How does a small protein grip the edge of another protein's β-sheet? Backbone groups there need hydrogen-bond partners at the right spacing, while the side chains around them mix greasy and polar surface. That is the problem posed by this site on a thioesterase from Roseivirga.

The target sequence: MSRIRIELPENQVFETILRVRISDINYGNHLGNDSVLSLMHEARFQFYKSLGYTDELNIDGVGTIQVDTAIQYKGEGFHGDEIVAAIYLGDTTAKSMDLFYKLTTGSPDRLIALGKTGIAFYNYETRKVSAMPEAIKNKLDGLSA

The starting design, a 63-residue minibinder: GEPPDFEVIFLNPDENTERLVEEYSEGYELIKVEENEDERVMTYRSKEDGSILVIHVAKNPFQ

Predicted starting complex, target first:
Amino acid sequence: MSRIRIELPENQVFETILRVRISDINYGNHLGNDSVLSLMHEARFQFYKSLGYTDELNIDGVGTIQVDTAIQYKGEGFHGDEIVAAIYLGDTTAKSMDLFYKLTTGSPDRLIALGKTGIAFYNYETRKVSAMPEAIKNKLDGLSA
Amino acid sequence: GEPPDFEVIFLNPDENTERLVEEYSEGYELIKVEENEDERVMTYRSKEDGSILVIHVAKNPFQ
Repeated sequence: MSRIRIELPENQVFETILRVRISDINYGNHLGNDSVLSLMHEARFQFYKSLGYTDELNIDGVGTIQVDTAIQYKGEGFHGDEIVAAIYLGDTTAKSMDLFYKLTTGSPDRLIALGKTGIAFYNYETRKVSAMPEAIKNKLDGLSA
Repeated sequence: GEPPDFEVIFLNPDENTERLVEEYSEGYELIKVEENEDERVMTYRSKEDGSILVIHVAKNPFQ
């Protein structure tokens, strides 16, 4: 089975609205790889802020690092589009979490892209994966209720 | 018609990178490799339906 087939888990934990800028549009009227990555990053940053965090390198005293990022392009995005970015919480481990992204636009909603980031808690001094802090683990567990 | 499945993977390099490349590309045929000072980029095509997979492997770890 391909690891790149993105299937959204059931647990939507966050949603935000983002604007497509002219700089987000590549030749051929598709959102570019950089643009989709930037939209996912902005949504993730807002999600962290909704949990009380202002710095991805300091989540309860521990940094984070992306292990992998996957994007499946489904449709076109255009300048001026209002993008709804939904974040879903996937599997968590003692040291990591998966975040999934659905980017839609328009009325009725039109799917633009699906995304996934594997995120590990990480000690940048030792360059090793470390445990997920209890405080964020409790916050994430509360979102699954 | 509808855009073909177009999938892009970005890997932060570590000891598992080559294993992950093999796992993500299972069922695909490598059609192009590009490399610069920042990354290696491998483009694959599915033998089943012609969909495109692109795997980027950074040369230096990133956040």

At the outset, the binder's first strand runs along a target strand, with binder F6, V8, F10 and N12 making backbone hydrogen bonds to target Y73, I71, T69 and V67, respectively. Every structure and every change in binding here is computed, with nothing measured at the bench. Each step makes one or two replacements in the current lead, the best design so far, and is compared with it.

What happens if we make P3T and N12K, in the loops on either side of the binder's first strand?

Result: The design is predicted to bind far worse. Binder P3 has no lasting contact, whereas N12 rests against target I65 and V67 and hydrogen-bonds to the backbone of Q66. The variant cannot be placed reliably on the target, so we cannot inspect new contacts or divide the blame.

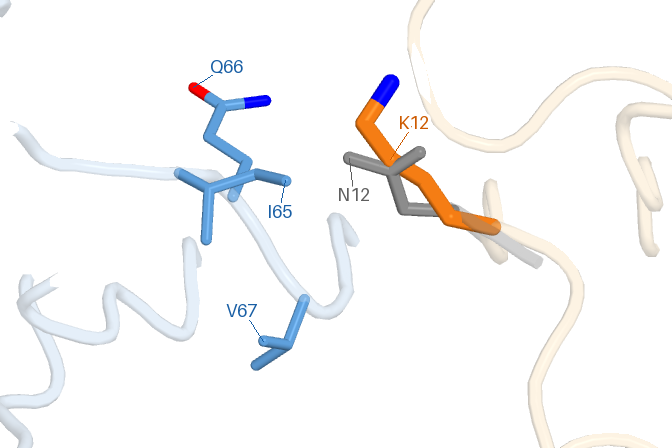
N12K beside target I65, Q66 and V67, with the old side chain gray, the new one orange and target residues blue. Here and below, any dashes link polar atoms that lie close in one sampled model; only those that persist from model to model count as bonds in the text.

Suppose P3T is paired with I9M, in the first strand?

Result: The calculation strongly disfavors this pair. Binder I9 lies against target I4 and A70, and the variant finds no dependable position. Flexible methionine may fill that spot less well than branched isoleucine, but P3T could also be responsible.

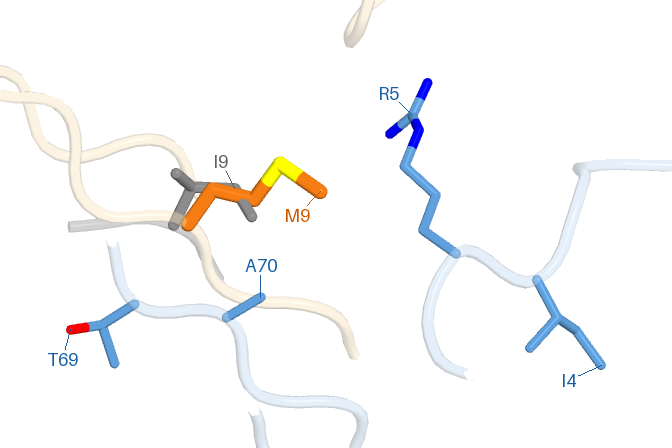
I9M near target I4, R5, T69 and A70.

What does the loop replacement N12H do alone?

Result: Predicted binding is far worse, again without a trustworthy placement. In this arrangement, the small asparagine amide may fit beside target I65, Q66 and V67 in a way that a bulkier ring cannot.

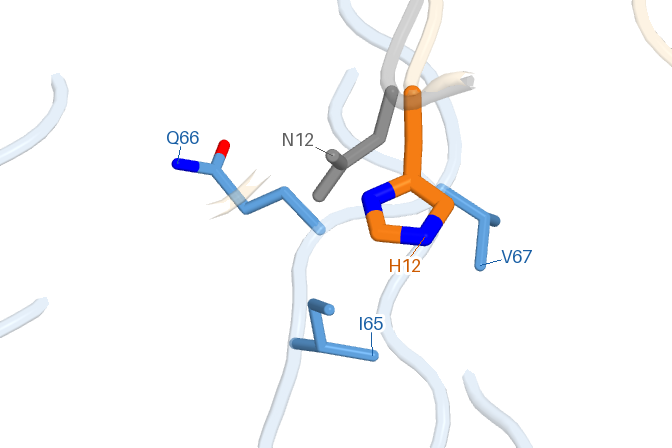
N12H alongside target I65, Q66 and V67.

How about two replacements within the first strand, E7F and F10L?

Result: The pair is predicted to bind far better and becomes the current lead. At binder position 7, phenylalanine gives up glutamate's hydrogen bond to target Q72, still touches I4 and Q72, and adds R5. Binder L10 preserves the contacts of F10 with target L37 and T69, backbone bond included. The gain might come from more buried nonpolar surface at 7 or an easier fit at 10; this step cannot separate them.

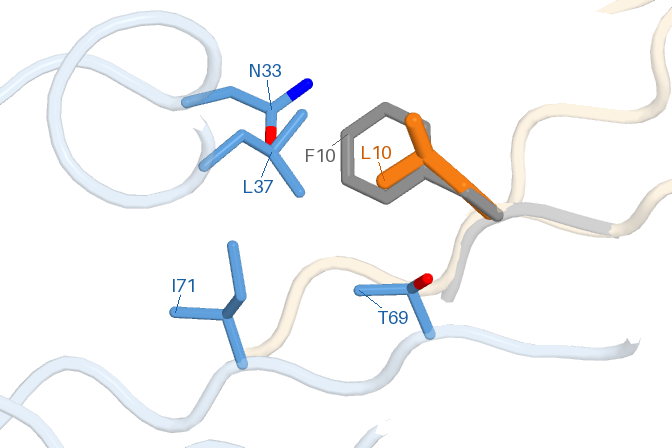
F10L among target N33, L37, T69 and I71.

What if N12F puts an aromatic ring in the loop after that strand?

Result: It is strongly disfavored. Binder F12 retains contact with target I65 and V67, but its side chain cannot hydrogen-bond to the Q66 backbone. Binder Q63 also loses its hold on target L57 and Q66, so the cost may involve disturbing the surroundings in this pose.

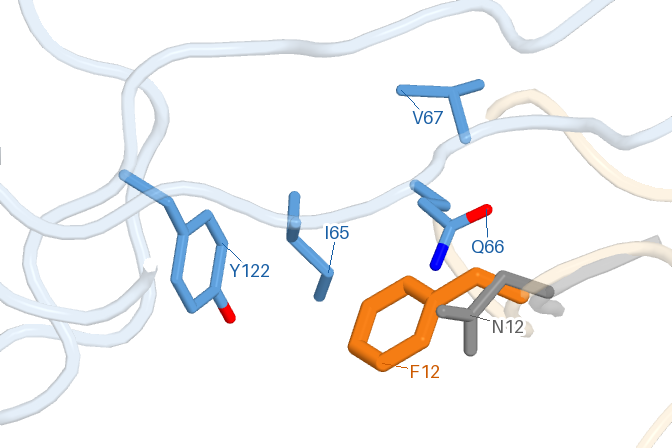
N12F with target I65, Q66, V67 and Y122.

Now take L10I in the first strand and H56N in the fourth. What do you expect?

Result: Predicted binding is about the same, and neither replacement is kept. Binder I10 still meets target L37 and bonds to the T69 backbone, though it no longer nestles against T69. Position 56 has no persistent target contact with either side chain.

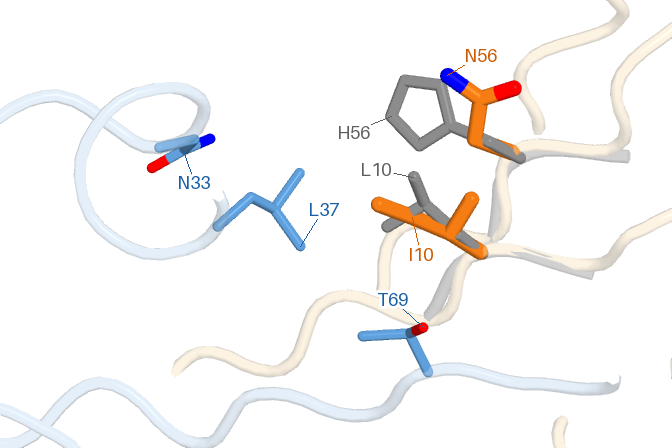
L10I and H56N, with target N33, L37 and T69.

How does F6W, at the start of the first strand, fare?

Result: This design is predicted to bind worse. Both aromatic residues lean on target Y73 and make the same backbone hydrogen bond to it, so the contacts do not explain the loss.

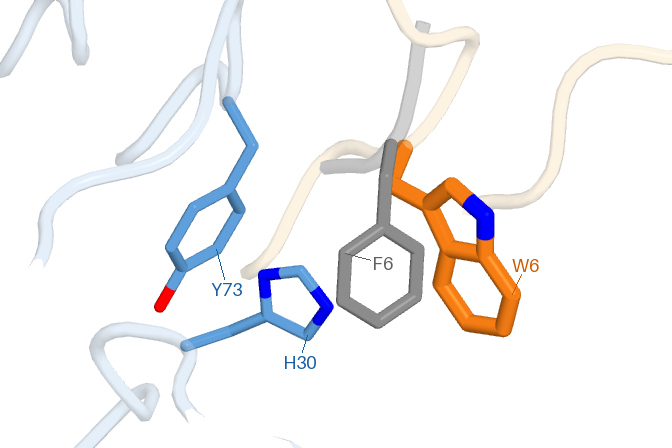
F6W next to target H30 and Y73.

What follows from two polar replacements, V8N in the first strand and L20Q in the helix?

Result: The calculation heavily disfavors them, and the binder adopts a different pose. Binder V8 pairs with the backbone of target I71 and touches Y73, while L20 only grazes target R3. Neither new residue holds a contact. Asparagine suits β-strands less well than valine and may undermine the pairing, although V8N is not tested alone.

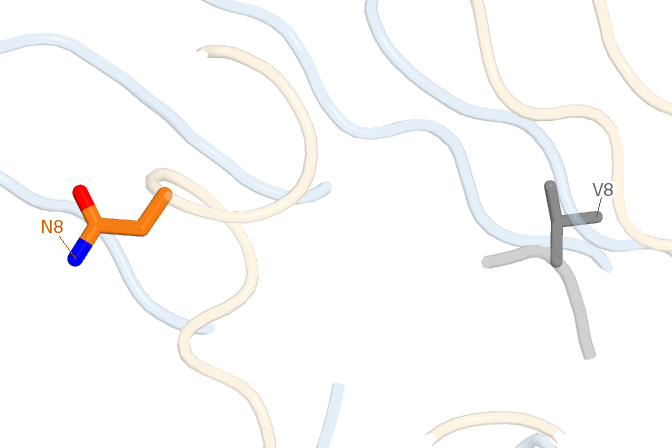
V8N, with the old binder laid onto the new pose and no target residue near enough to draw.

And P4W, in the binder's opening loop?

Result: Modelled binding is far worse. Binder P4 only brushes target Y73 and K74, whereas tryptophan settles against N33 and Y73. The pose shifts, however: binder F7 gains target I71, but binder V8, L10 and Q63 lose their packing against target Y73, L37 and L57, respectively. The local gain seems to be paid for along the rest of the interface.

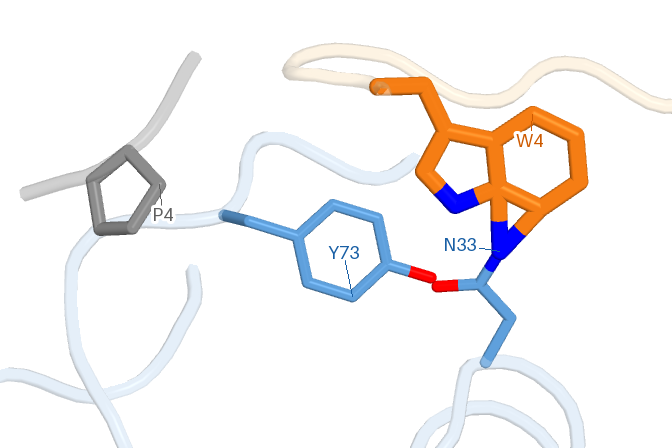
P4W near target N33 and Y73, with the old binder laid onto the new pose.

What would L11P do, just past the end of the first strand?

Result: It is predicted to bind better, and joins E7F and F10L in the current lead. Binder L11 touches target D68, whereas P11 touches Q66, and the pose shifts. Binder D5 takes over from F6 the backbone bond to target Y73, and P3 and P4 now rest against that tyrosine.

In effect, the strand slides by one residue. Binder F6 now faces target I4 and Q72, binder F7 pairs with target I71, and binder I9 pairs with target T69. Proline restricts the backbone and lacks an amide hydrogen, which plausibly favors this new register.

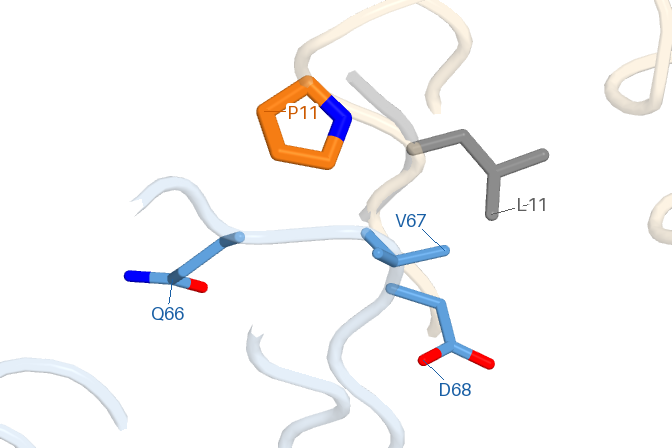
L11P beside target Q66, V67 and D68.

From this lead, where do P3H in the opening loop and F7I in the strand take us?

Result: The design is predicted to bind far worse. Binder F7 sits among target N33, L37, I71 and Y73; I7 instead meets I4 and A70, without the backbone bond to I71. Binder H3 keeps target Y73 but loses H30, and binder P4 leaves Y73. This suggests a disturbed strand alignment, which either replacement could cause.

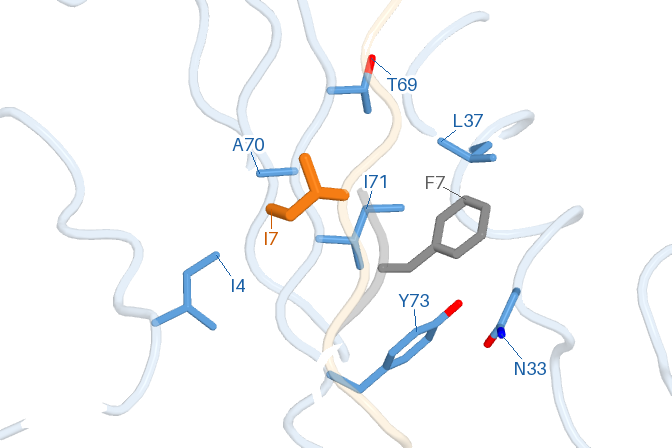
F7I with target I4, N33, L37, A70, I71 and Y73.

What about L53E, in the binder's fourth strand?

Result: The calculation strongly disfavors it. Binder L53 makes a nonpolar contact with target I4, and with glutamate no reliable complex emerges. A likely reason is the cost of burying a charge against a hydrocarbon side chain.

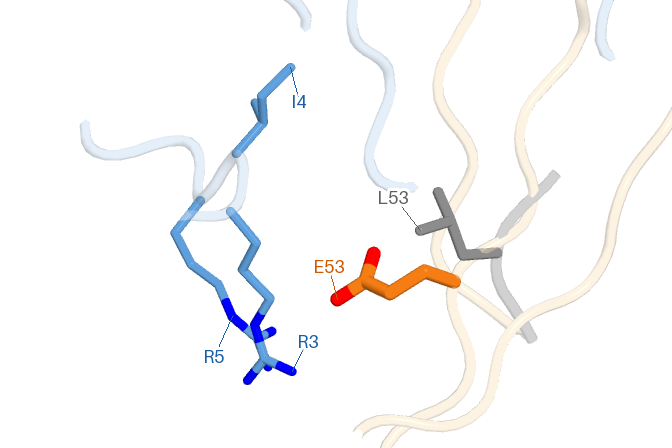
L53E near target R3, I4 and R5.

Suppose we combine F6I in the first strand with E26L in the loop after the helix?

Result: The combination is predicted to bind worse. Binder I6 keeps target I4 but loses Q72, and L26 trades glutamate's contact with target S2 for glancing ones with M1 and R3. Binder L20 also parts from target R3. Coverage thins at both sites, so either may matter.

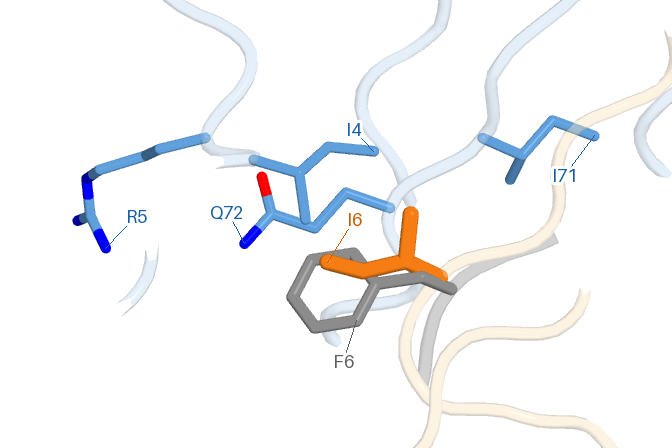
F6I among target I4, R5, I71 and Q72.

What do two tyrosines do, F7Y in the strand and N12Y in the following loop?

Result: They are disfavored by the calculation. Binder Y7 reproduces the contacts of F7. Binder Y12 stays against target I65 and reaches Y122, but drops the hydrogen bond to the Q66 backbone. Either new hydroxyl might be poorly accommodated; the contacts do not settle the cause.

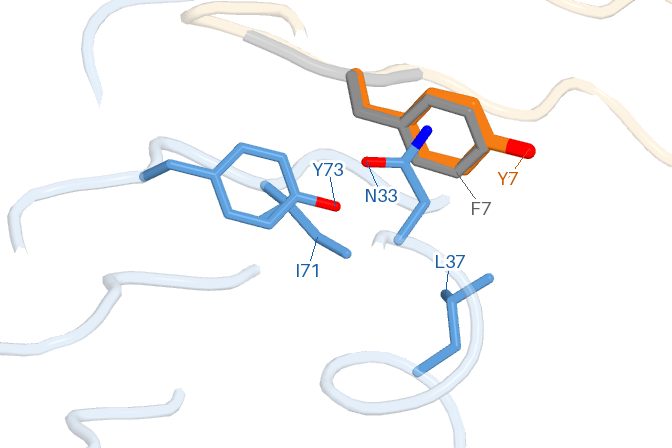
F7Y amid target N33, L37, I71 and Y73.

How does N12F fare with proline now preceding it?

Result: Predicted binding is essentially unchanged, and the current lead keeps N12. Binder F12 holds target I65 and adds Y122, which may offset the lost bond to Q66. The same replacement is strongly disfavored before L11P, so its effect depends on its neighbors and, presumably, on the strand register.

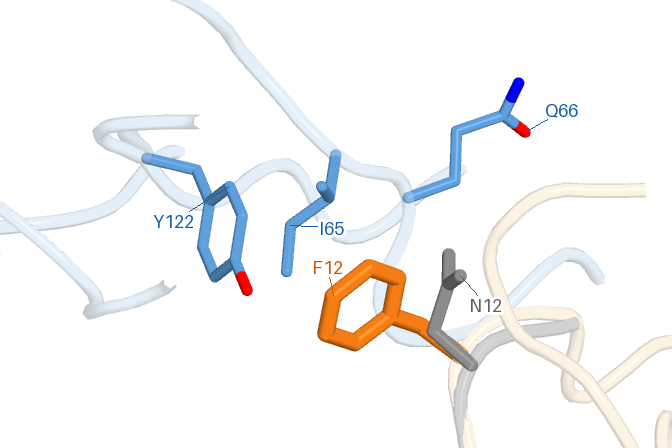
N12F beside target I65, Q66 and Y122.

Turning to the binder's helix, what is the effect of Y24W?

Result: The variant is predicted to bind worse. Binder Y24 hydrogen-bonds to target S2, R3 and D68 and lies against R3, I4, D68 and A70. Tryptophan keeps I4, D68 and A70 and adds K116, but loses S2 and R3. Binder L20 and E23 also stop packing against target R3, suggesting that the larger ring loosens the helix's hold on the target's N-terminal segment.

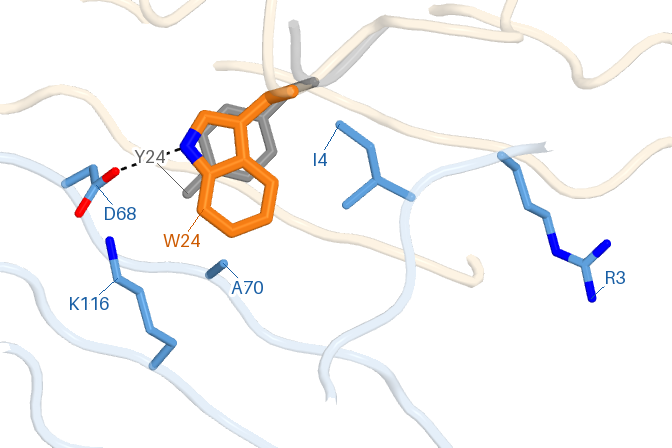
Y24W with target R3, I4, D68, A70 and K116.

What if F7E returns the original glutamate to the first strand?

Result: The calculation finds little difference, and the current lead stands. Binder E7 loses target N33 and L37, but keeps the backbone bond to I71, still touches Y73 and gains a hydrogen bond to it. Elsewhere, binder P3 and P4 leave target Y73, while binder Y28 gains target I4. The new interactions may compensate, so a ring is apparently not essential here in this register.

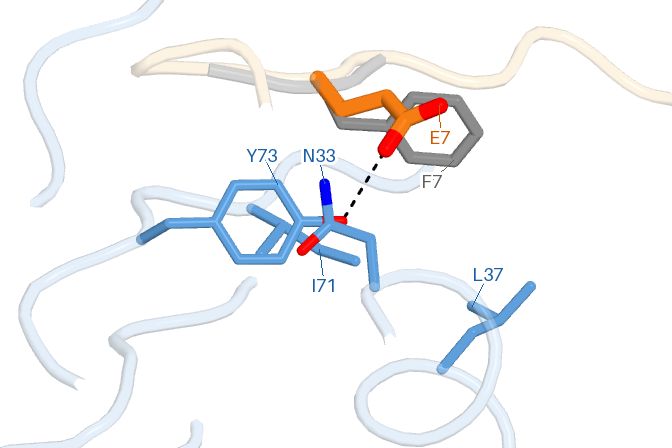
F7E among target N33, L37, I71 and Y73.

The best design overall carries E7F, F10L and L11P. It is predicted to bind far better than the start, with a confidently modelled interface.

Its sequence: GEPPDFFVILPNPDENTERLVEEYSEGYELIKVEENEDERVMTYRSKEDGSILVIHVAKNPFQ

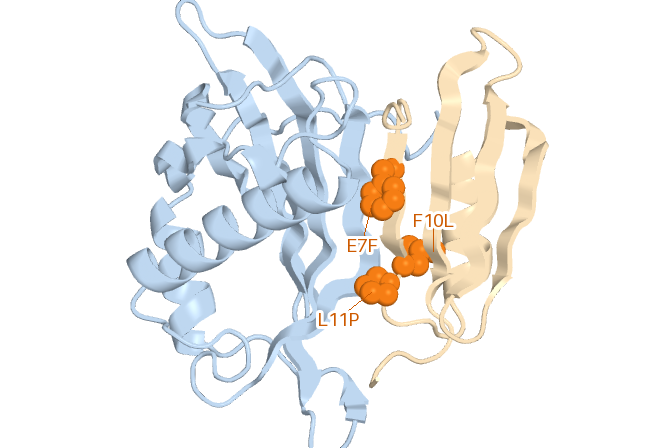
The whole final complex, with the target pale blue, the binder pale orange and side chains that differ from the start as orange spheres.

So what does this target want? The predictions favor a binder strand that extends its sheet, with binder D5, F7 and I9 bonded to the backbones of target Y73, I71 and T69, followed by proline at 11. Phenylalanine is the preferred residue among those tried at binder position 6, against target I4 and Q72. Position 7 accepts phenylalanine or glutamate, both of which preserve the backbone pairing. With P11 present, position 12 accepts asparagine or phenylalanine beside target I65.

They also favor a hold on the target's N-terminal segment: tyrosine at binder 24 bridging target R3 and D68, binder E23 in a salt bridge with R3, and nonpolar binder L53 against target I4. They disfavor a negative charge at binder 53, tryptophan at 4, 6 or 24 in the settings tried, and larger residues at 12 in the original register. Changes at binder 3, 8 and 9 also call for caution, although they are disfavored in pairs and never tried alone.